Shaping a minibinder against an antibiotic biosynthesis monooxygenase

Let us begin with the surface that the binder covered. On this antibiotic biosynthesis monooxygenase from Alphaproteobacteria, it was a helical stretch rich in leucine and alanine, dotted with polar side chains and flanked by strands. The binding effects discussed here, like the structures, were all computed and never measured.

The target sequence: MSKHALFLHHRTKPGARDAVQQVWQKHMQPAIEANEGHEVYVYSFGIGPDTICAFQVYGSAEDANAFLKIPAYLAYELEVAPLLDGPPHVEVLRPQWIKGKSFAQPGPVKL

The starting binder, 93 residues long: NREARRKIRELMDYFERTGRQHVRNYDLSERDIREFLQAMGRVIYEYAGKKWMREHGYSPEEEEEFYRLFLREYRRRTRRIIRYYRAIKRLRQ

This is the structural model for those sequences.
Amino acid sequence: MSKHALFLHHRTKPGARDAVQQVWQKHMQPAIEANEGHEVYVYSFGIGPDTICAFQVYGSAEDANAFLKIPAYLAYELEVAPLLDGPPHVEVLRPQWIKGKSFAQPGPVKL
Amino acid sequence: NREARRKIRELMDYFERTGRQHVRNYDLSERDIREFLQAMGRVIYEYAGKKWMREHGYSPEEEEEFYRLFLREYRRRTRRIIRYYRAIKRLRQ
């Protein structure tokens, strides 16, 4: 079974990016932490003020599709919708090569 | 009742828009789409529908009518999304 990845690009309404993150922290973060199907999840602010990207790797397409059906994901989608500026751009990807390290959560930037 | 139908239309416009978006953006089987739509419909009802009814002081009888109207619209919108899915699949073959 090949690994399955997703790249999501969201635009938020002006000034709403922190609020979107708070909705994500409420619903998505605990669900992702509990989900064995997620092998990688990277939640990023874009350099611009109104963008969020999420890159995800699952062990299979089946695992990715199963996550779309869980209540936490669907509650997140419902609650975050008024804060977003349109639908996300979604790319479905098949990873060809991956390098990984052990990751700590992002901390304050030195300097 | 008029406000209930307006609210249901609002929720189901979101449901249909989001359903079509997932059809277009993800590589899903028809079974996956049907299961996704059922799960999404349930969450919309439990999170948004029940909250709205609670905020508007609905009686149990009014909640039962809201549920019935919601299910009717959910089934109608689901049929439209499945037709859209099937059309998309034909174009990609």

The binder's first helix reached target residues Y73, L78, A81, P87 and V90. Its next loop lay against L6, N65 and L68, and its second helix ran from K69 to A75. Each mutant was compared with the parent sequence, the best design up to then. Throughout, replacements are in the binder, and the residues they touched are the target's.

Mutant 1. We start with Q to W at position 21, D to N at 27, D to E at 32 and A to N at 39. Q21 had rested on P87, D27 had grazed N65 and V92, D32 had bonded to N65 and K69, and A39 had touched K69. The set was predicted to be harmful. W21 spread over L8, P87, P88 and V90, but E32 lacked the salt bridge to K69, and binder Y26, F36 and V43 each lost a contact. The tryptophan's gains may have come at the expense of the fit elsewhere.

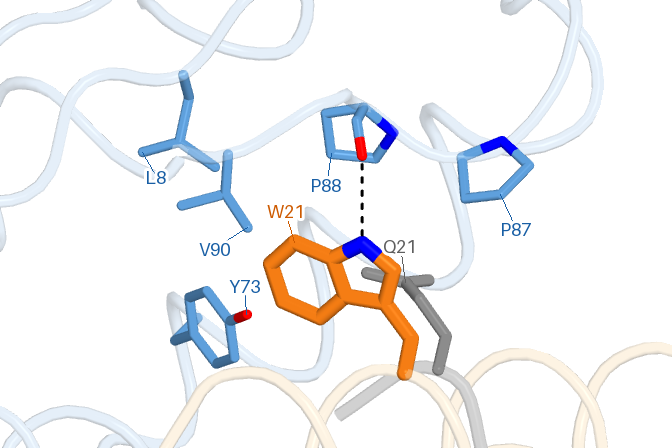
Q to W at position 21 near target L8, P87, P88 and V90, with the old side chain gray, the new one orange and the target blue. Throughout, dashed lines are the polar contacts of just the one model drawn; the text counts only contacts that most of the models share.

Mutant 2. D to E at position 32 and A to N at 39, both facing K69, came with I to L at 82 and Y to F at 84, third-helix sites without steady target contact. By the score, this was far inferior. No reliable complex emerged, so contacts could not explain why.

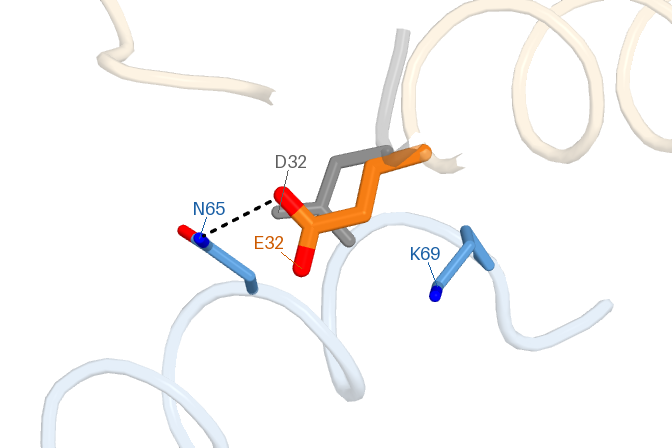
D to E at position 32, beside target N65 and K69.

Mutant 3. Next came Y to F at position 14, L to F at 28, A to N at 39 and Y to M at 47. Y14 had packed against L78 and A81 and hydrogen-bonded to the backbone of E77 and L78. L28 had covered N65 and L68, A39 had met K69, and Y47 had only brushed A75 and L78. The combination was predicted to be helpful and became the parent sequence. F14 kept the packing without the hydrogen bonds, F28 covered the same pair, N39 bonded to the backbone of K69, and M47 settled on A75 and L78. Flexible methionine plausibly suited that nonpolar patch, though no replacement could take sole credit.

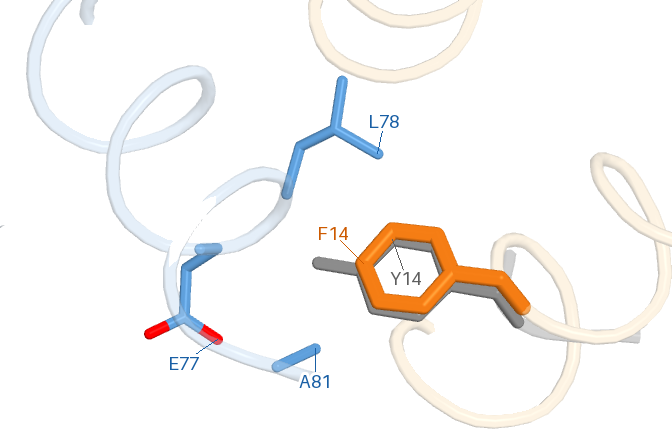
Y to F at position 14, with target E77, L78 and A81.

Mutant 4. Now consider F to Q at position 28, which had covered N65 and L68, and E to R at 35, which had formed a salt bridge with K69. The pair was predicted to be very harmful, and the binder found no convincing placement. Lost nonpolar cover and a positive charge facing lysine were both possible causes.

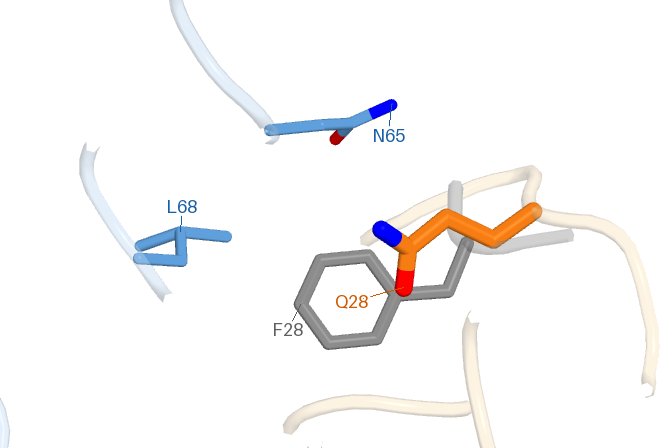
F to Q at position 28, next to target N65 and L68.

Mutant 5. The replacements were Q to L at position 21, N to A at 25, F to V at 36 and V to M at 43. The old residues had touched, respectively, P87, V90, L74 and the patch of P71, L74 and A75. The mutant proved far inferior by the score. Most contacts survived, but V36 touched K69 instead of L74. Uncovering that leucine may have mattered, although the contacts hardly explained so large a drop.

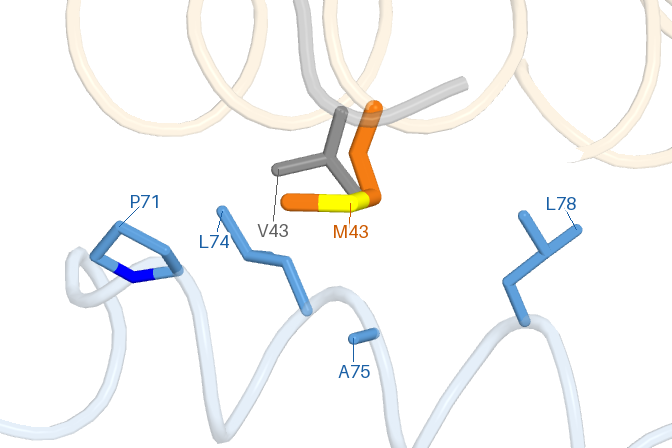
V to M at position 43, among target P71, L74, A75 and L78.

Mutant 6. Here we had Y to W at position 26, M to I at 40, I to E at 44 and M to Y at 47. Y26 had spanned L6, L68 and V90, M40 had touched L74, I44 had skimmed L78, and M47 had covered A75 and L78. The predicted effect was severely harmful, with no dependable binding arrangement. Crowding by tryptophan, or a charge beside L78, might have been responsible.

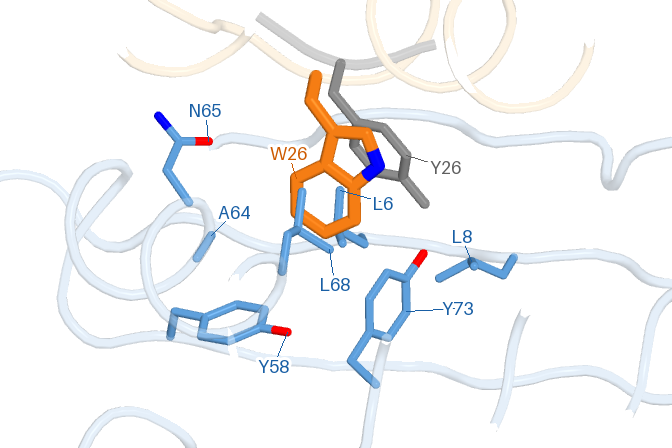
Y to W at position 26, with target L6, L8, N65, L68 and Y73.

Mutant 7. G to A at position 19, a site with no steady target contact, accompanied M to F at 40, which had rested on L74. This mutant was superior by the score, and both replacements entered the parent sequence. F40 still met L74, and A19 stayed clear of the target. The ring may have fitted the leucine more snugly, or alanine may have steadied the first helix, as it often does in place of glycine.

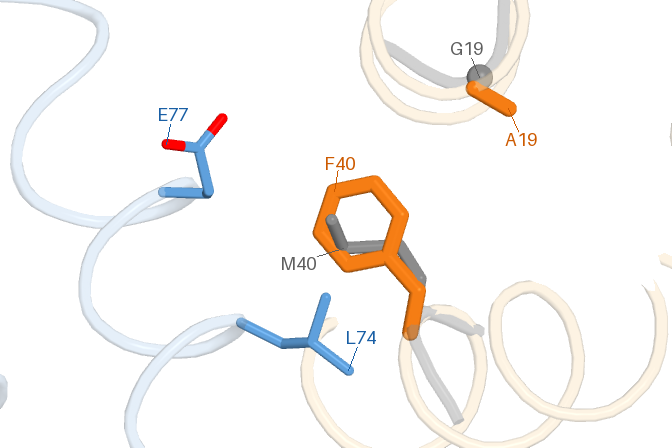
M to F at position 40 and G to A at 19, with target L74 and E77.

Mutant 8. Take H to F at position 22, Y to F at 26, F to Y at 36 and A to L at 48. H22 had hydrogen-bonded to Y73, Y26 had bridged L6, L68 and V90, F36 had touched L74, and A48 had touched L78. Together these were predicted to be very harmful. The complex was too uncertain to inspect, but phenylalanine could not have supplied histidine's hydrogen bond.

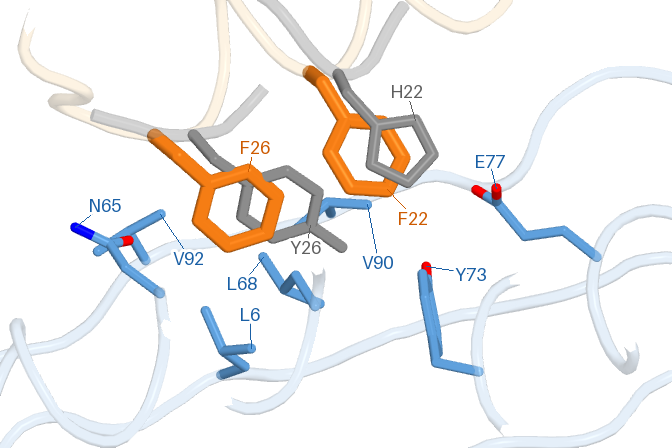
Y to F at position 26 and H to F at 22, near target L6, L68, Y73 and V90.

Mutant 9. This one carried Q to R at position 21, N to T at 25, F to I at 28 and V to H at 43. Those sites had grazed P87, touched V90, covered N65 and L68, and met P71, L74 and A75, respectively. The score marked it as far inferior. R21 gained a salt bridge to E77, but I28 missed L68, H43 missed P71, and binder Y26, D32 and I44 lost contacts too. One new charge pair apparently could not repay the looser packing.

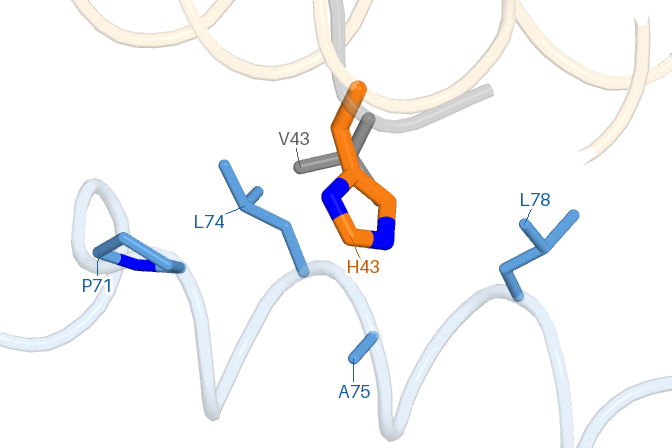
V to H at position 43, facing target P71, L74, A75 and L78.

Mutant 10. F to L at position 28, over N65 and L68, was paired with F to Y at 40, over L74. The prediction was that this would be harmful. L28 reached only N65, while Y40 touched both L74 and E77. Lost cover on L68 was one likely cost, and a hydroxyl beside a nonpolar patch possibly another.

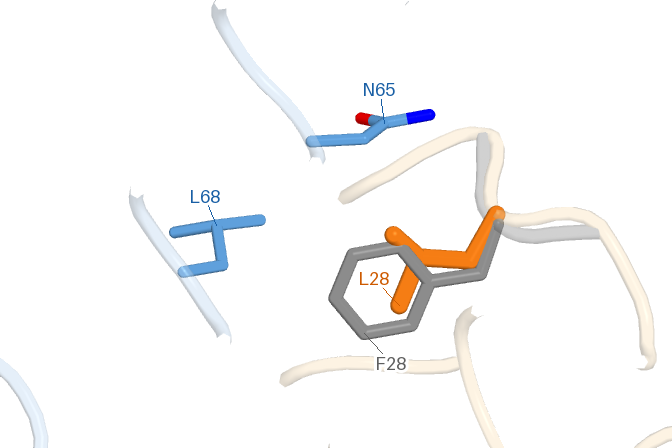
F to L at position 28, beside target N65 and L68.

Mutant 11. We turn to F to M at position 14, Y to I at 26, D to T at 32 and V to A at 43. The originals had engaged L78 and A81, the cluster around L68, N65 and K69, and the patch around L74. The result was far inferior by the score, with no credible docking. Removing two rings, a charge and part of a valine probably stripped away too much at once.

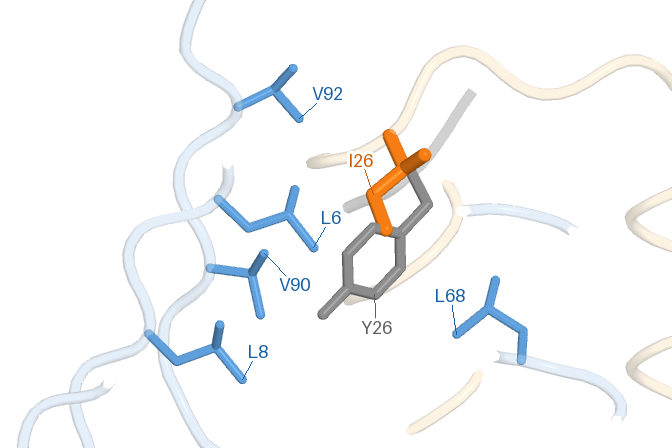
Y to I at position 26, near target L6, L68 and V90.

Mutant 12. Y to F at position 26 and F to W at 28 altered the loop over L68. E to S at 35 changed a partner of K69, and A to R at 48 a neighbor of L78. These were predicted to be harmful. F26 kept its contacts and added V92, W28 hydrogen-bonded to N65, and R48 still met L78. However, S35 could form no salt bridge and binder D27 lost its backbone bond to N65, which perhaps outweighed the gains.

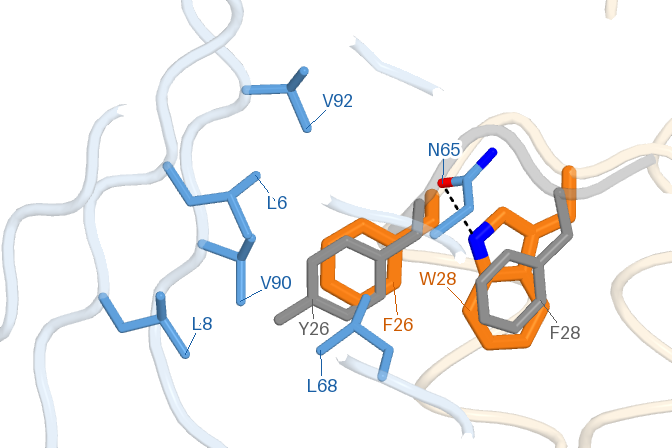
Y to F at position 26 and F to W at 28, with target L6, N65, L68, V90 and V92.

Mutant 13. What about N to H at position 25, against V90, with F to L at 40, against L74? They were predicted to be harmless, scoring about level with the parent sequence, which was retained. H25 added P88 and L40 still covered L74, suggesting that a ring was not essential at position 40.

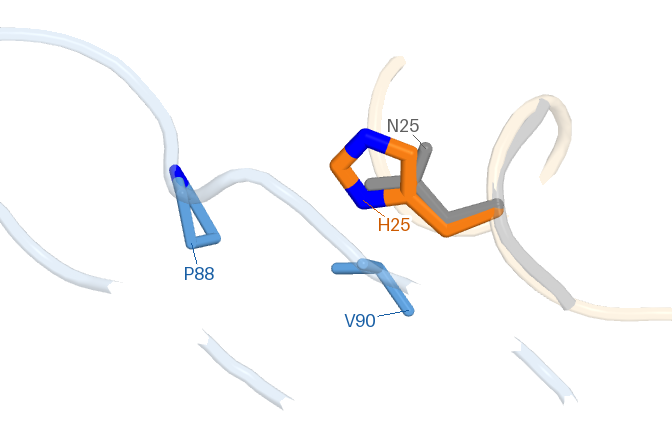
N to H at position 25, with target P88 and V90.

Mutant 14. The replacements here were F to Q at position 14, Y to F at 26, D to E at 32 and N to F at 39. F14 had covered L78 and A81, Y26 had spanned L6, L68 and V90, and D32 and N39 had both bonded to K69. By the score, the mutant was greatly inferior, and its placement was unresolved. I would suspect polar glutamine on a nonpolar patch, or the loss of asparagine's hydrogen bond.

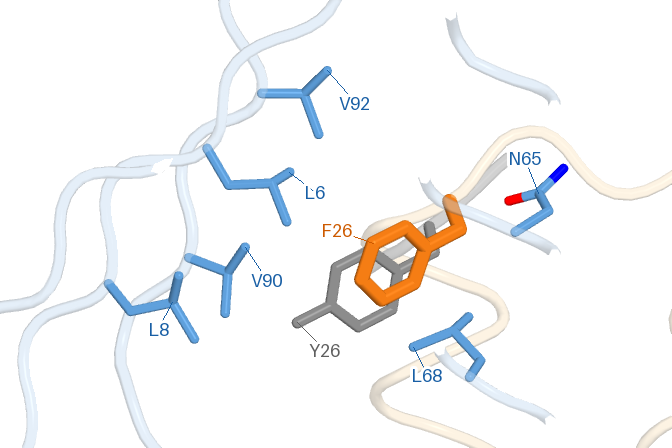
Y to F at position 26, among target L6, L68, V90 and V92.

Mutant 15. Q to R at position 21 joined D to E at 32, F to L at 40 and I to V at 88. Q21 had scarcely reached P87, D32 had held N65 and K69, F40 had met L74, and I88 had made no steady contact. The net predicted effect was harmless, and the parent sequence stayed. R21 paired with E77, L40 stayed on L74, and E32 kept the bond to N65 but not K69. One salt bridge may have compensated for the other.

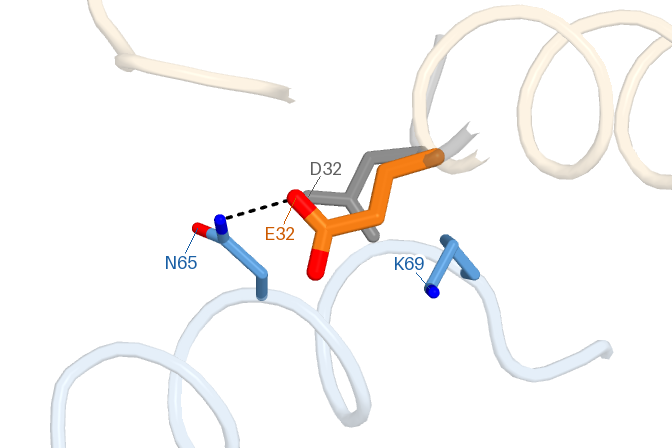
D to E at position 32, next to target N65 and K69.

Mutant 16. F to Y at position 14 and F to M at 40 restored starting residues over L78 and L74. They came with D to Q at 32 and E to R at 35, both salt-bridge partners of K69. This was predicted to be very harmful, leaving no trustworthy complex. Since the restored residues had docked before, suspicion fell on turning an acidic pair positive beside the lysine.

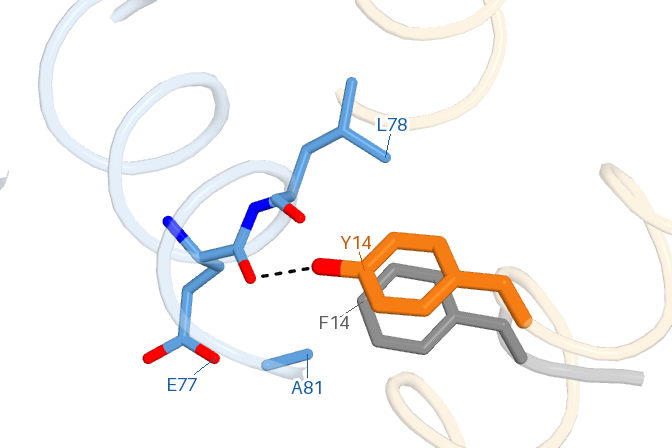
F to Y at position 14, near target E77, L78 and A81.

Mutant 17. Consider N to W at position 25, D to L at 32, N to L at 39 and M to W at 47. The old side chains had touched V90, bonded to N65 and K69, bonded to the K69 backbone, and covered A75 and L78, respectively. The score was far inferior, and no clear binding mode appeared. Leucines could not replace the polar bonds, and the tryptophans may have been too bulky.

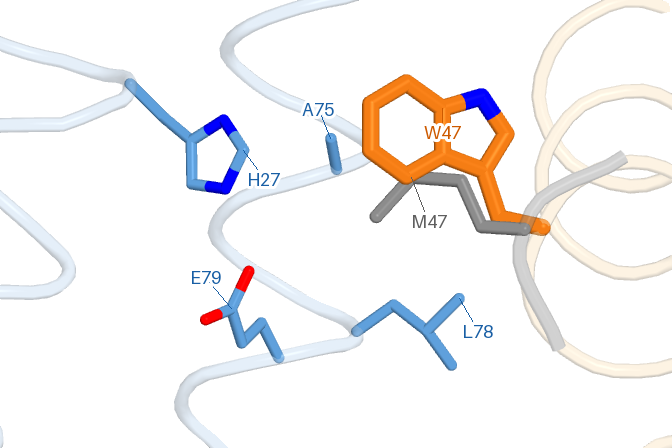
M to W at position 47, with target H27, A75, L78 and E79.

Mutant 18. H to W at position 22, the partner of Y73, came with Y to L at 26, which had bridged L6, L68 and V90. The pair was predicted to be strongly harmful. W22 kept a hydrogen bond to Y73 and added L8, L68 and V90, while L26 touched only L68. The tryptophan seemingly could not make up for the ring lost from the loop.

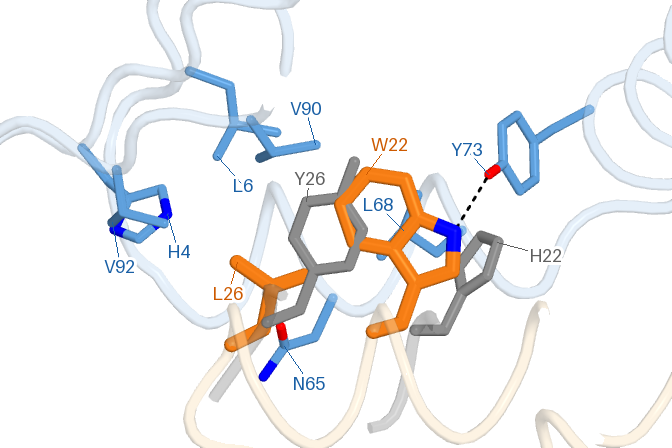
H to W at position 22 and Y to L at 26, with target L6, L68, Y73 and V90.

The best design was therefore mutant 7, superior to the start by the score and with a confidently predicted interface. It carried F14, A19, F28, N39, F40 and M47.

Its sequence: NREARRKIRELMDFFERTARQHVRNYDFSERDIREFLQNFGRVIYEMAGKKWMREHGYSPEEEEEFYRLFLREYRRRTRRIIRYYRAIKRLRQ

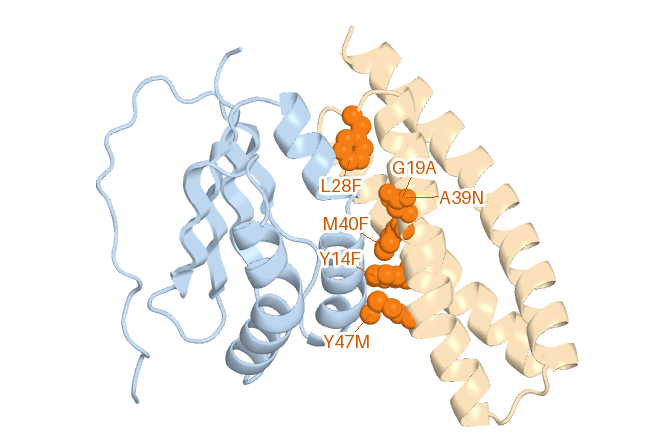
The final complex, with the target pale blue, the binder pale orange and side chains differing from the start as orange spheres.

So what did this target want? Bearing in mind that replacements always came in groups, the predictions favored nonpolar cover along its helical face: binder F14, I44, M47 and A48 around L78, and F36, V43 and phenylalanine or leucine at position 40 around L74. In the loop, they favored the rings of binder Y26, over L6, L68 and V90, and F28, over N65 and L68. For polar partners, they favored binder H22 at Y73, acidic residues at 32 and 35 near N65 and K69, and N39 at the K69 backbone. They argued against shrinking the loop's rings, placing positive charge opposite K69, putting polar groups on the leucine patches, and adding bulk at the cost of existing contacts.